# Fitting a helical minibinder to an archaeal Gins51 protein

The site on this target, a Gins51 C-terminal domain-containing protein from a Hadesarchaea archaeon, is a largely helical surface of leucine, valine and methionine, bordered by charged residues and short loops. The chemical problem was to bury that greasy surface without crowding it or depriving its polar rim of hydrogen-bonding partners. Every structure and outcome here came from a prediction model, so effects on binding are plausible guesses, not measurements.

Target sequence: MKDLTVEELARLCEQEMTSAGLGKLPDGFAQDVCKLLENLRSEVERKGGLERKLAERQLTEATRLVRRLCSLRAVKILVFLMSGKVAENLLESEKSFLSQVEALLNKAVEEMVSEERIAIRIPSVCARRLVVFRIAVQQKIVGVDGRMYGPFTPGEVANLPEENAEILVKHGFAEEIHTR

Starting binder, 66 residues: SSRREIRRLARRFLREIRRVRRSAASGDGEEEEEPLRPAIQTAFELFDAFGGSEDFLRVLLELFAQ

Computed backbone of the complex, before any changes:
């Protein structure tokens, strides 16, 4: 391939749209994209009037097409992975992407199989926090779990829904007891 | 709404992936692209529904882990 053009980017996007496998990209494609974008940016900076407007349109279109091409290929990589098939013609950045996705999938499966789900990633409606009261709370509190808590006296320890505990700590009624 | 459309596309995608996996289990690895093409098309539709965000990736991974 000679110099990469906006028209060639569009053609590559069309080929990726219509094929099941990833298309083979020329050696040094990532460098060719960088060169095209740098040249267009330079033209936008140097030119004025109508010539600048044309260069700006070409830069916008080239950027859009590069993002589209990368996205189409990433989608295919995910489909291949989910289908148990080996994808070919990957760029080095795409091999890195695939490795990262595989690692994430392996962690998710292992967490589900072991039943050791990480509470940090799951919104914890039932999560509780240990607090010690510093100020009396004479009224009962309706917890986010629908249960009634209190009344409380200073020095009393309670295991409250996280949301309720955060509010009480924020307003100075209680202090969190850290179990670590 | 887009949430209902995403659910519909996700169910279709899972059926298509299962079909590809059944075909691979009975044939060679570099076999026909015909079973893959519908799955890729549905994945493109899901990607467009998310506006090309990483939410698309997360949704697909969660569906696969199911």
């Amino acid at each position: 391939m000679k110099d990469l053009t906006v028209e060639e980017l569009a053609r590559l996007c069309e080929q990726e749209m219509t094929s099941a496998g990833l298309g083979k990209l020329p050696d040094g494609f990532a460098q060719d994209v960088c060169k095209l974008l740098e040249n267009l940016r330079s033209e936008v900076e140097r030119k004025g009037g109508l010539e600048r407007k044309l260069a700006e349109r070409q830069l916008t279109e080239a950027t859009r097409l590069v993002r589209r091409l990368c996205s189409l290929r990433a989608v295919k990589i995910l489909v291949f992975l989910m289908s148990g098939k080996v994808a070919e013609n990957l760029l080095e950045s795409e091999k890195s992407f695939l490795s990262q996705v595989e690692a994430l999938l392996n962690k998710a499966v292992e967490e589900m199989v072991s039943e050791e789900r990480i509470a940090i990633r799951i919104p914890s409606v039932c999560a509780r926090r240990l607090v010690v009261f510093r100020i009396a709370v004479q009224q009962k509190i309706v917890g986010v779990d629908g249960r009634m808590y209190g009344p409380f006296t200073p020095g009393e320890v309670a295991n409250l829904p996280e949301e309720n505990a955060e509010i009480l700590v924020k307003h100075g009624f209680a202090e969190e007891i850290h179990t670590r | 709404s887009s949430r209902r459309e995403i659910r519909r596309l996700a169910r279709r995608f899972l059926r298509e992936i299962r079909r590809v996996r059944r075909s691979a289990a009975s044939g060679d690895g570099e076999e026909e692209e015909e079973p893959l093409r519908p799955a890729i098309q549905t994945a493109f539709e899901l990607f467009d529904a998310f506006g090309g965000s990483e939410d698309f990736l997360r949704v697909l991974l969660e569906l696969f882990a199911q």

The binder's first helix initially lay against target V79, M82 and S83, its second reached from target M17 to K85, and its third covered target V75, L78, M82 and L105. All substitutions were in the binder, and each mutant was built from and compared with the incumbent, the best design up to then.

## S53A

Binder S53, in helix 3, had no lasting contact with the target. Changing it to alanine left the ranking essentially unchanged, and the starting design remained the incumbent.

A53 also stayed clear of the target, although the binder repositioned and its D48 formed a salt bridge with target R68. Alanine generally suits helices better than serine, but that brought no evident gain here.

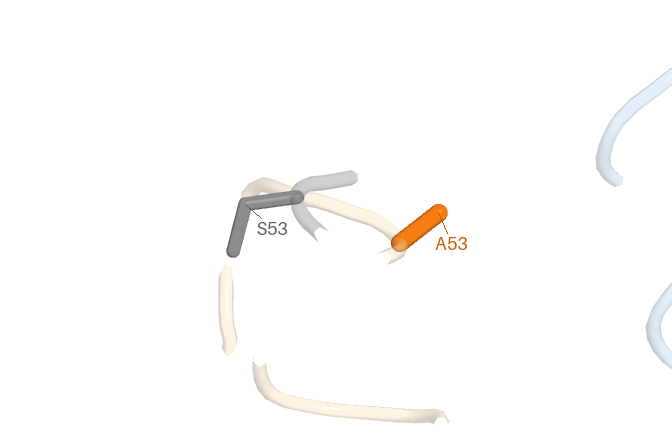
S53A is shown with the old side chain gray and the new one orange; target residues, blue in the close-ups, are too distant to appear here. The close-ups each come from a single predicted structure, whose polar contacts are dashed; the text follows the consensus of the predictions, so the two can differ.

## A39S/F56Q/L61M/F64K

In helix 2, binder A39 grazed target V79. In helix 3, F56 rested against target V75, L61 against L105, and F64 against both M82 and L105. The mutant ranked lower and was dropped.

The model could not place it with confidence. Glutamine and lysine probably made poor replacements for rings that covered nonpolar surface, but the blame could not be divided among the four substitutions.

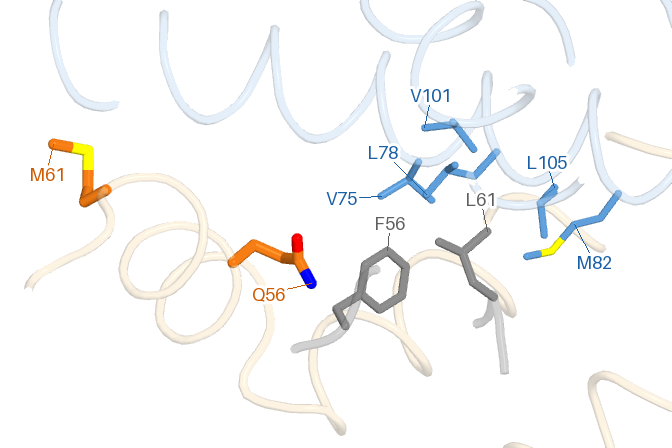
L61M and F56Q, overlaid on the earlier pose, are shown with target V75, L78, M82 and L105.

## R37D/A43S

Both positions lay in helix 2, where binder R37 hydrogen-bonded to the backbone of target T18 and A43 brushed target V75 and V79. This pair was computed to be strongly unfavorable and was not kept.

No reliable binding mode emerged. Aspartate is much shorter than arginine and cannot donate the same hydrogen bond, while serine would bring a hydroxyl close to two valines. Either could have been costly.

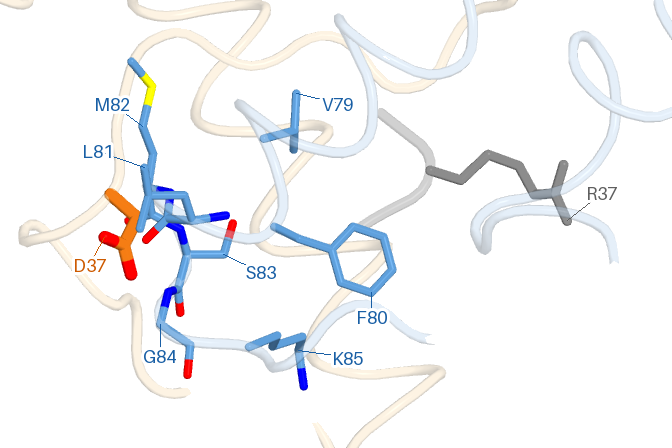
R37D, overlaid on the earlier pose, is shown with the target stretch from V79 to K85.

## R37M/L60V

This mutant exchanged the same T18-bonded arginine for methionine and shortened binder L60, which touched target L78 and M82 from helix 3. It was expected to be a stronger binder and became the incumbent.

M37 lay along target T18, S19 and A20, while V60 kept M82 and let go of L78. A flexible, uncharged chain may have suited that small-residue turn better than arginine, which is costly to strip of water. The valine could also have contributed, since neither substitution was tested alone.

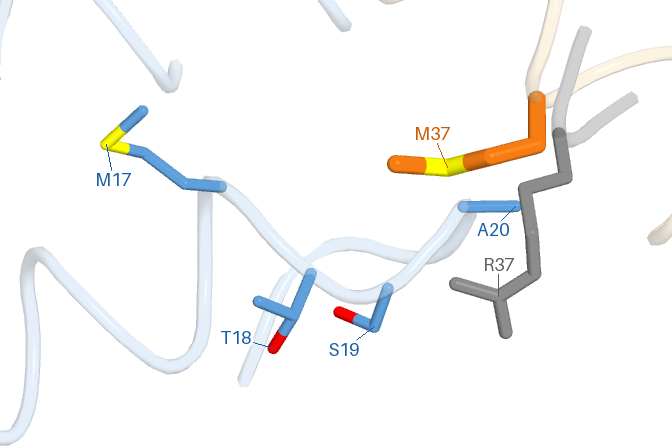
R37M is shown beside target M17, T18, S19 and A20.

## V20A/L36A

Binder V20, in helix 1, lightly touched target S83 and K85, and L36, in helix 2, leaned against target F80 and K85. With both trimmed to alanine, the design ranked lower, so the incumbent stayed.

A20 of the binder retained the faint contacts, but A36 no longer held the target. Neighbors filled in: binder E32 made a backbone hydrogen bond to target K85, E34 met F80, and P35 met V79. These apparently did not make up for a leucine covering an aromatic ring and a lysine's aliphatic stem.

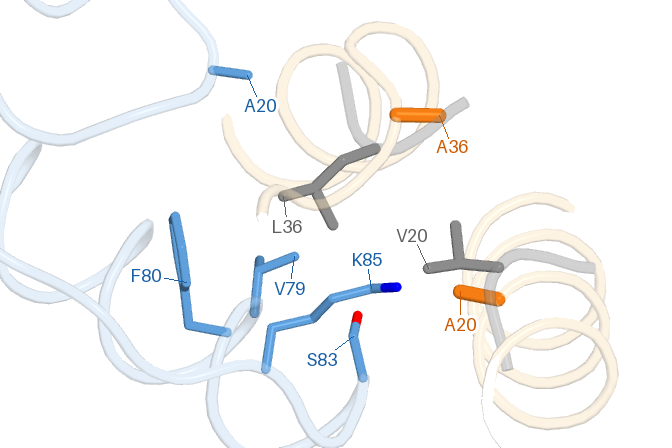
L36A and V20A are shown with target A20, V79, F80, S83 and K85.

## F13L/I17V/S53A/R58E

In helix 1, binder F13 contacted target V79 and M82, and I17 contacted M82. In helix 3, S53 was away from the target and R58 just reached target P123. The combination was computed to be favorable, and all four substitutions were carried forward.

The binder settled into a different position, with V17 still on M82 and with L13, A53 and E58 making no persistent contacts. Those contacts did not explain the gain. Smaller helix 1 side chains may have eased the fit, and S53A had been neutral on its own earlier.

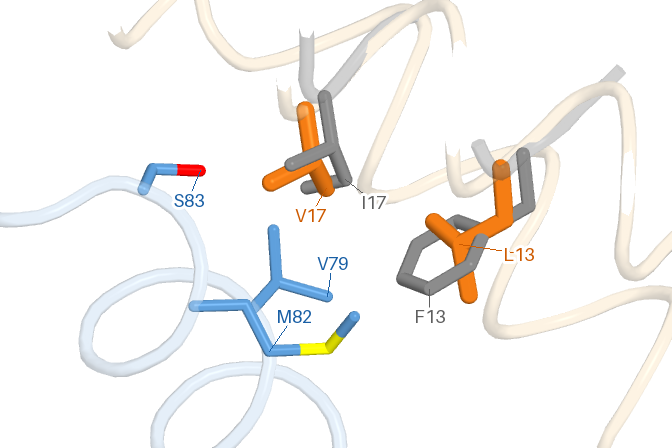
I17V and F13L are shown near target V79, M82 and S83.

## F64W

Near the end of helix 3, binder F64 sat against target L81, M82 and L105. Enlarging it to tryptophan gave a mutant that ranked higher and took over as the incumbent.

W64 covered target L81, L105 and N106 and hydrogen-bonded to N106. As the binder adjusted, its V60 reached target L105 and its L57 left target L78. This gain belonged to a single substitution. The indole probably suited the boundary between leucines and an asparagine because it combines a broad nonpolar face with an NH donor that phenylalanine lacks.

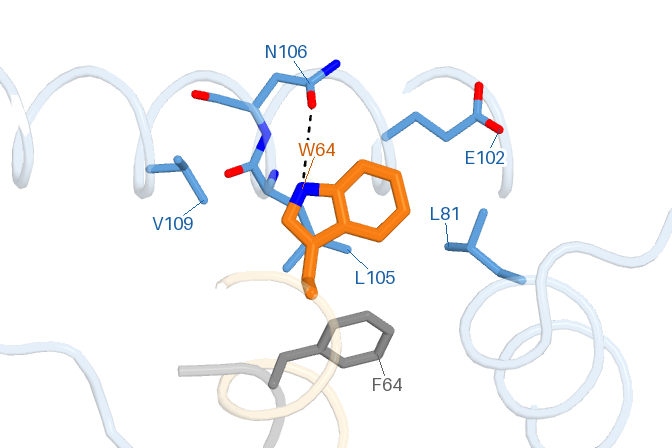
F64W, with the old binder overlaid on the new pose, is shown among target L81, E102, L105, N106 and V109.

## R21Y/W64S

Binder R21, in helix 1, hydrogen-bonded to the backbone of target M82 and lay against S83, while W64 spanned target L81, L105 and N106. A much weaker binder was expected from this pair, and it was discarded.

Y21 touched target S83 and G84 without the backbone bond, and S64 retained only L105. In the altered pose, binder L13 reached target M82 but V60 lost L105. Removing hydrogen bonds at two separate parts of the site, along with the indole's coverage, likely accounted for the drop.

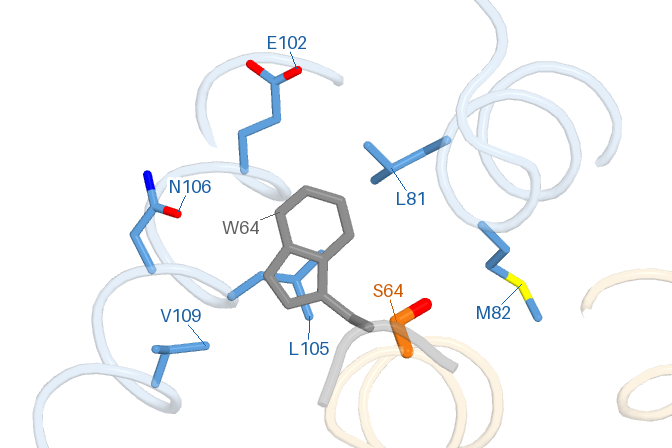
W64S is shown with target L81, M82, L105 and N106.

## E58R/W64A

Here binder E58, which had no regular target partner, reverted to arginine, and the tryptophan on target L81, L105 and N106 became alanine. The mutant ranked lower, leaving the incumbent in place.

R58 found no partner either, and A64 touched only L105. The binder moved, bringing its L13 to target M82 and L57 to L78 while V60 parted from L105. Loss of the indole was the likelier cause. The milder decline than with R21Y/W64S hinted that R21 mattered too, though the mutants also differed at positions 58 and 64.

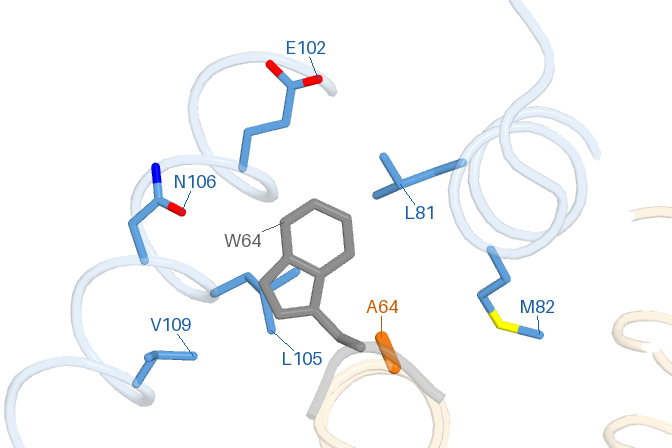
W64A is shown with target L81, M82, L105 and N106.

## F56L/V60I

Within helix 3, binder F56 covered target V75 and L78, and V60 touched target M82 and L105. The substitutions were computed to be unfavorable together and were not retained.

I60 added target L78 to the valine's contacts, but L56 fell out of contact. Leucine apparently lacked the ring's reach, and extra bulk one helical turn away either failed to compensate or added strain.

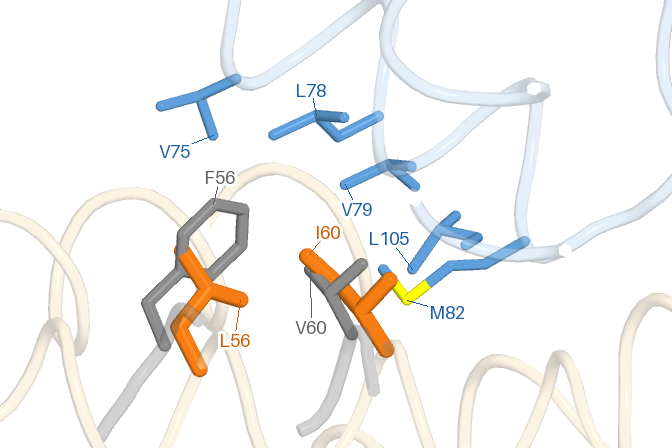
V60I and F56L are shown with target V75, L78, V79, M82 and L105.

## E33D/F50W

Both were loop positions: binder E33 formed a salt bridge with target K85, and F50 had no sustained contact with the target. This mutant ranked far lower and was set aside.

Neither D33 nor W50 engaged the target. Aspartate keeps the charge but is one methylene shorter, plausibly too short for K85. Tryptophan might also have disturbed the binder's own fold, so the salt bridge may not explain the whole loss.

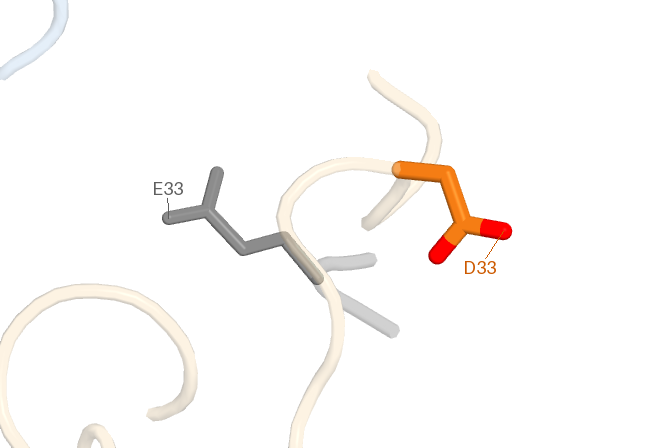
E33D is shown with the old binder overlaid on the new pose and no target residue near enough to draw.

## M37R/A43L

Binder M37, lying along target T18, S19 and A20, returned to arginine, and A43, just touching target V75 and V79, grew to leucine. The expectation was a far weaker binder, and the incumbent was kept.

The model found no convincing pose. Since arginine at 37 had been compatible with a defined complex in the starting design, leucine was the stronger suspect. The light contact of A43 may have reflected a narrow gap with room for only a methyl group.

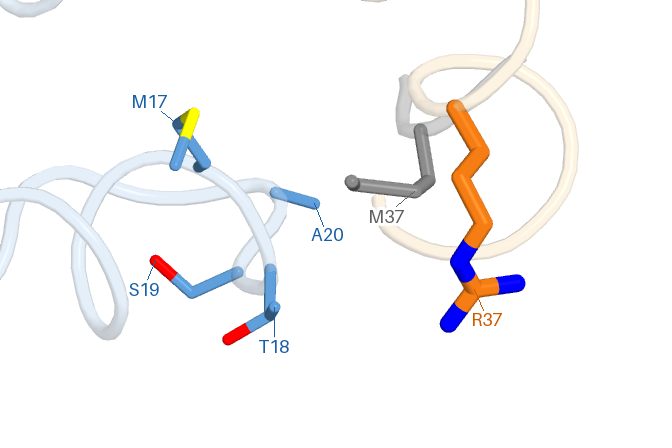
M37R is shown beside target M17, T18, S19 and A20.

## A43L/L61I

The same change next to target V75 and V79 was paired with an isomer swap at binder L61, which rested on target L105. The outcome was computed to be very unfavorable, and neither substitution was adopted.

Placement was again uncertain. Isoleucine's branch near the backbone could have disturbed helix 3, but seeing this result twice with A43L pointed toward crowding at position 43.

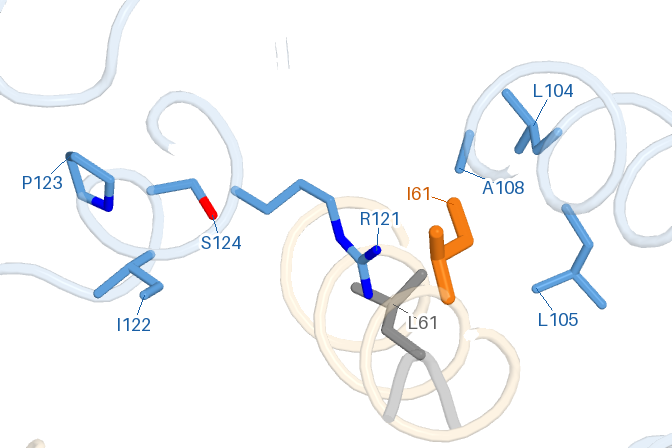
L61I is shown with target L104, L105, A108 and the stretch from R121 to S124.

## V17F/A43I/F47Q/E58L

Binder V17 contacted target M82 and S83, A43 skimmed target V75 and V79, F47 in helix 2 lay on V75, and E58 was free of the target. The mutant ranked far below the incumbent and went no further.

It had no dependable pose. Added bulk at 17 or 43 could have forced the surfaces apart, and glutamine removed an aromatic cover from V75. Every replacement of A43, whether polar or larger, had accompanied a steep fall, though always alongside other substitutions.

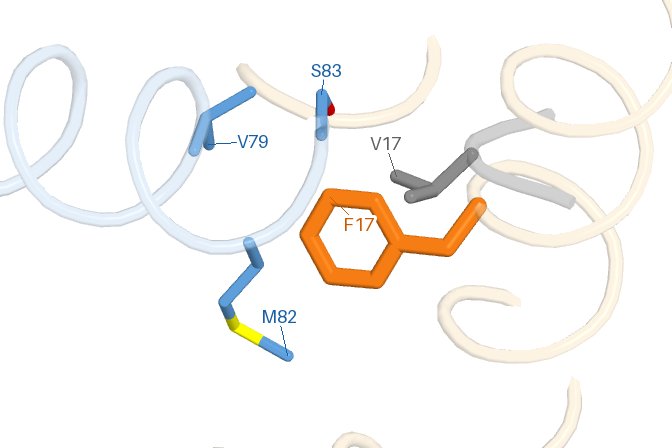
V17F is shown with target V79, M82 and S83.

## D55E/L63V

In helix 3, binder D55 made no consistent target contact, and L63 touched target M82. This pair was expected to give a stronger binder, and it replaced the incumbent.

E55 remained off the target and V63 kept M82. Binder L13 and V59 now also met M82, and F56 extended to target V79. The shorter valine may have let neighbors close around the methionine, while glutamate may have stabilized the helix better than aspartate. Their contributions were not separated.

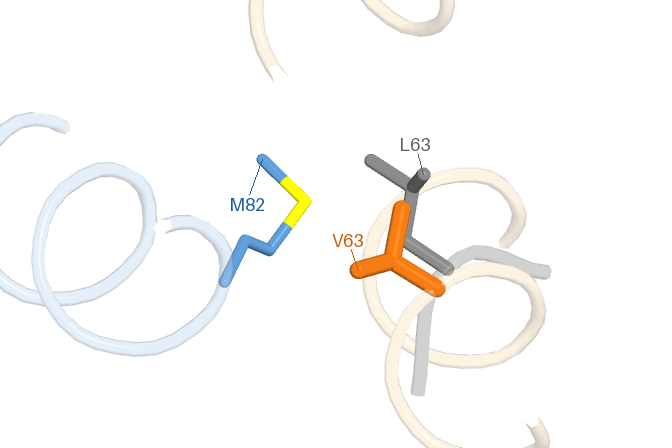
L63V is shown next to target M82.

## What this target wants from a binder

The D55E/L63V mutant was the best overall, ranking far above the start with a confidently predicted interface. It carried F13L/I17V/R37M/S53A/D55E/R58E/L60V/L63V/F64W.

Final binder sequence: SSRREIRRLARRLLREVRRVRRSAASGDGEEEEEPLMPAIQTAFELFDAFGGAEEFLEVVLEVWAQ

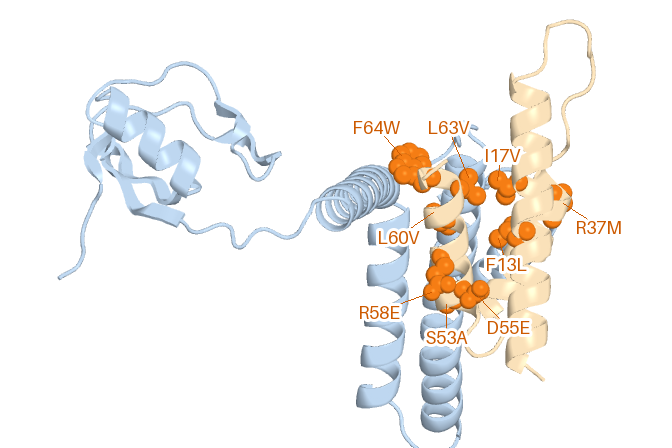
The final complex is shown with the target pale blue, the binder pale orange and side chains that differ from the start as orange spheres.

The predictions favored a nonpolar center made from side chains of different sizes. Modest aliphatics at binder positions 13, 17, 59, 60 and 63 surrounded target M82, while phenylalanines at 44, 47 and 56 covered target V75 and its neighbors. Binder L36, M37, I40 and L61 extended that coverage to target F80, T18 through A20, V79 and L105. I40 and F44 were never varied, so their importance was inferred from contacts alone.

At the rim, the best-supported preference was tryptophan at 64, covering target L81 and L105 while bonding to N106. The favored design also kept binder R21 on the backbone of target M82, E33 paired with target K85, and the untested D48 paired with target R68.

The predictions argued against bulk or polarity at 43, small residues at 36 or 64, loss of the ring at 56, and a shorter acid at 33, although each of those warnings came from mutants with multiple substitutions.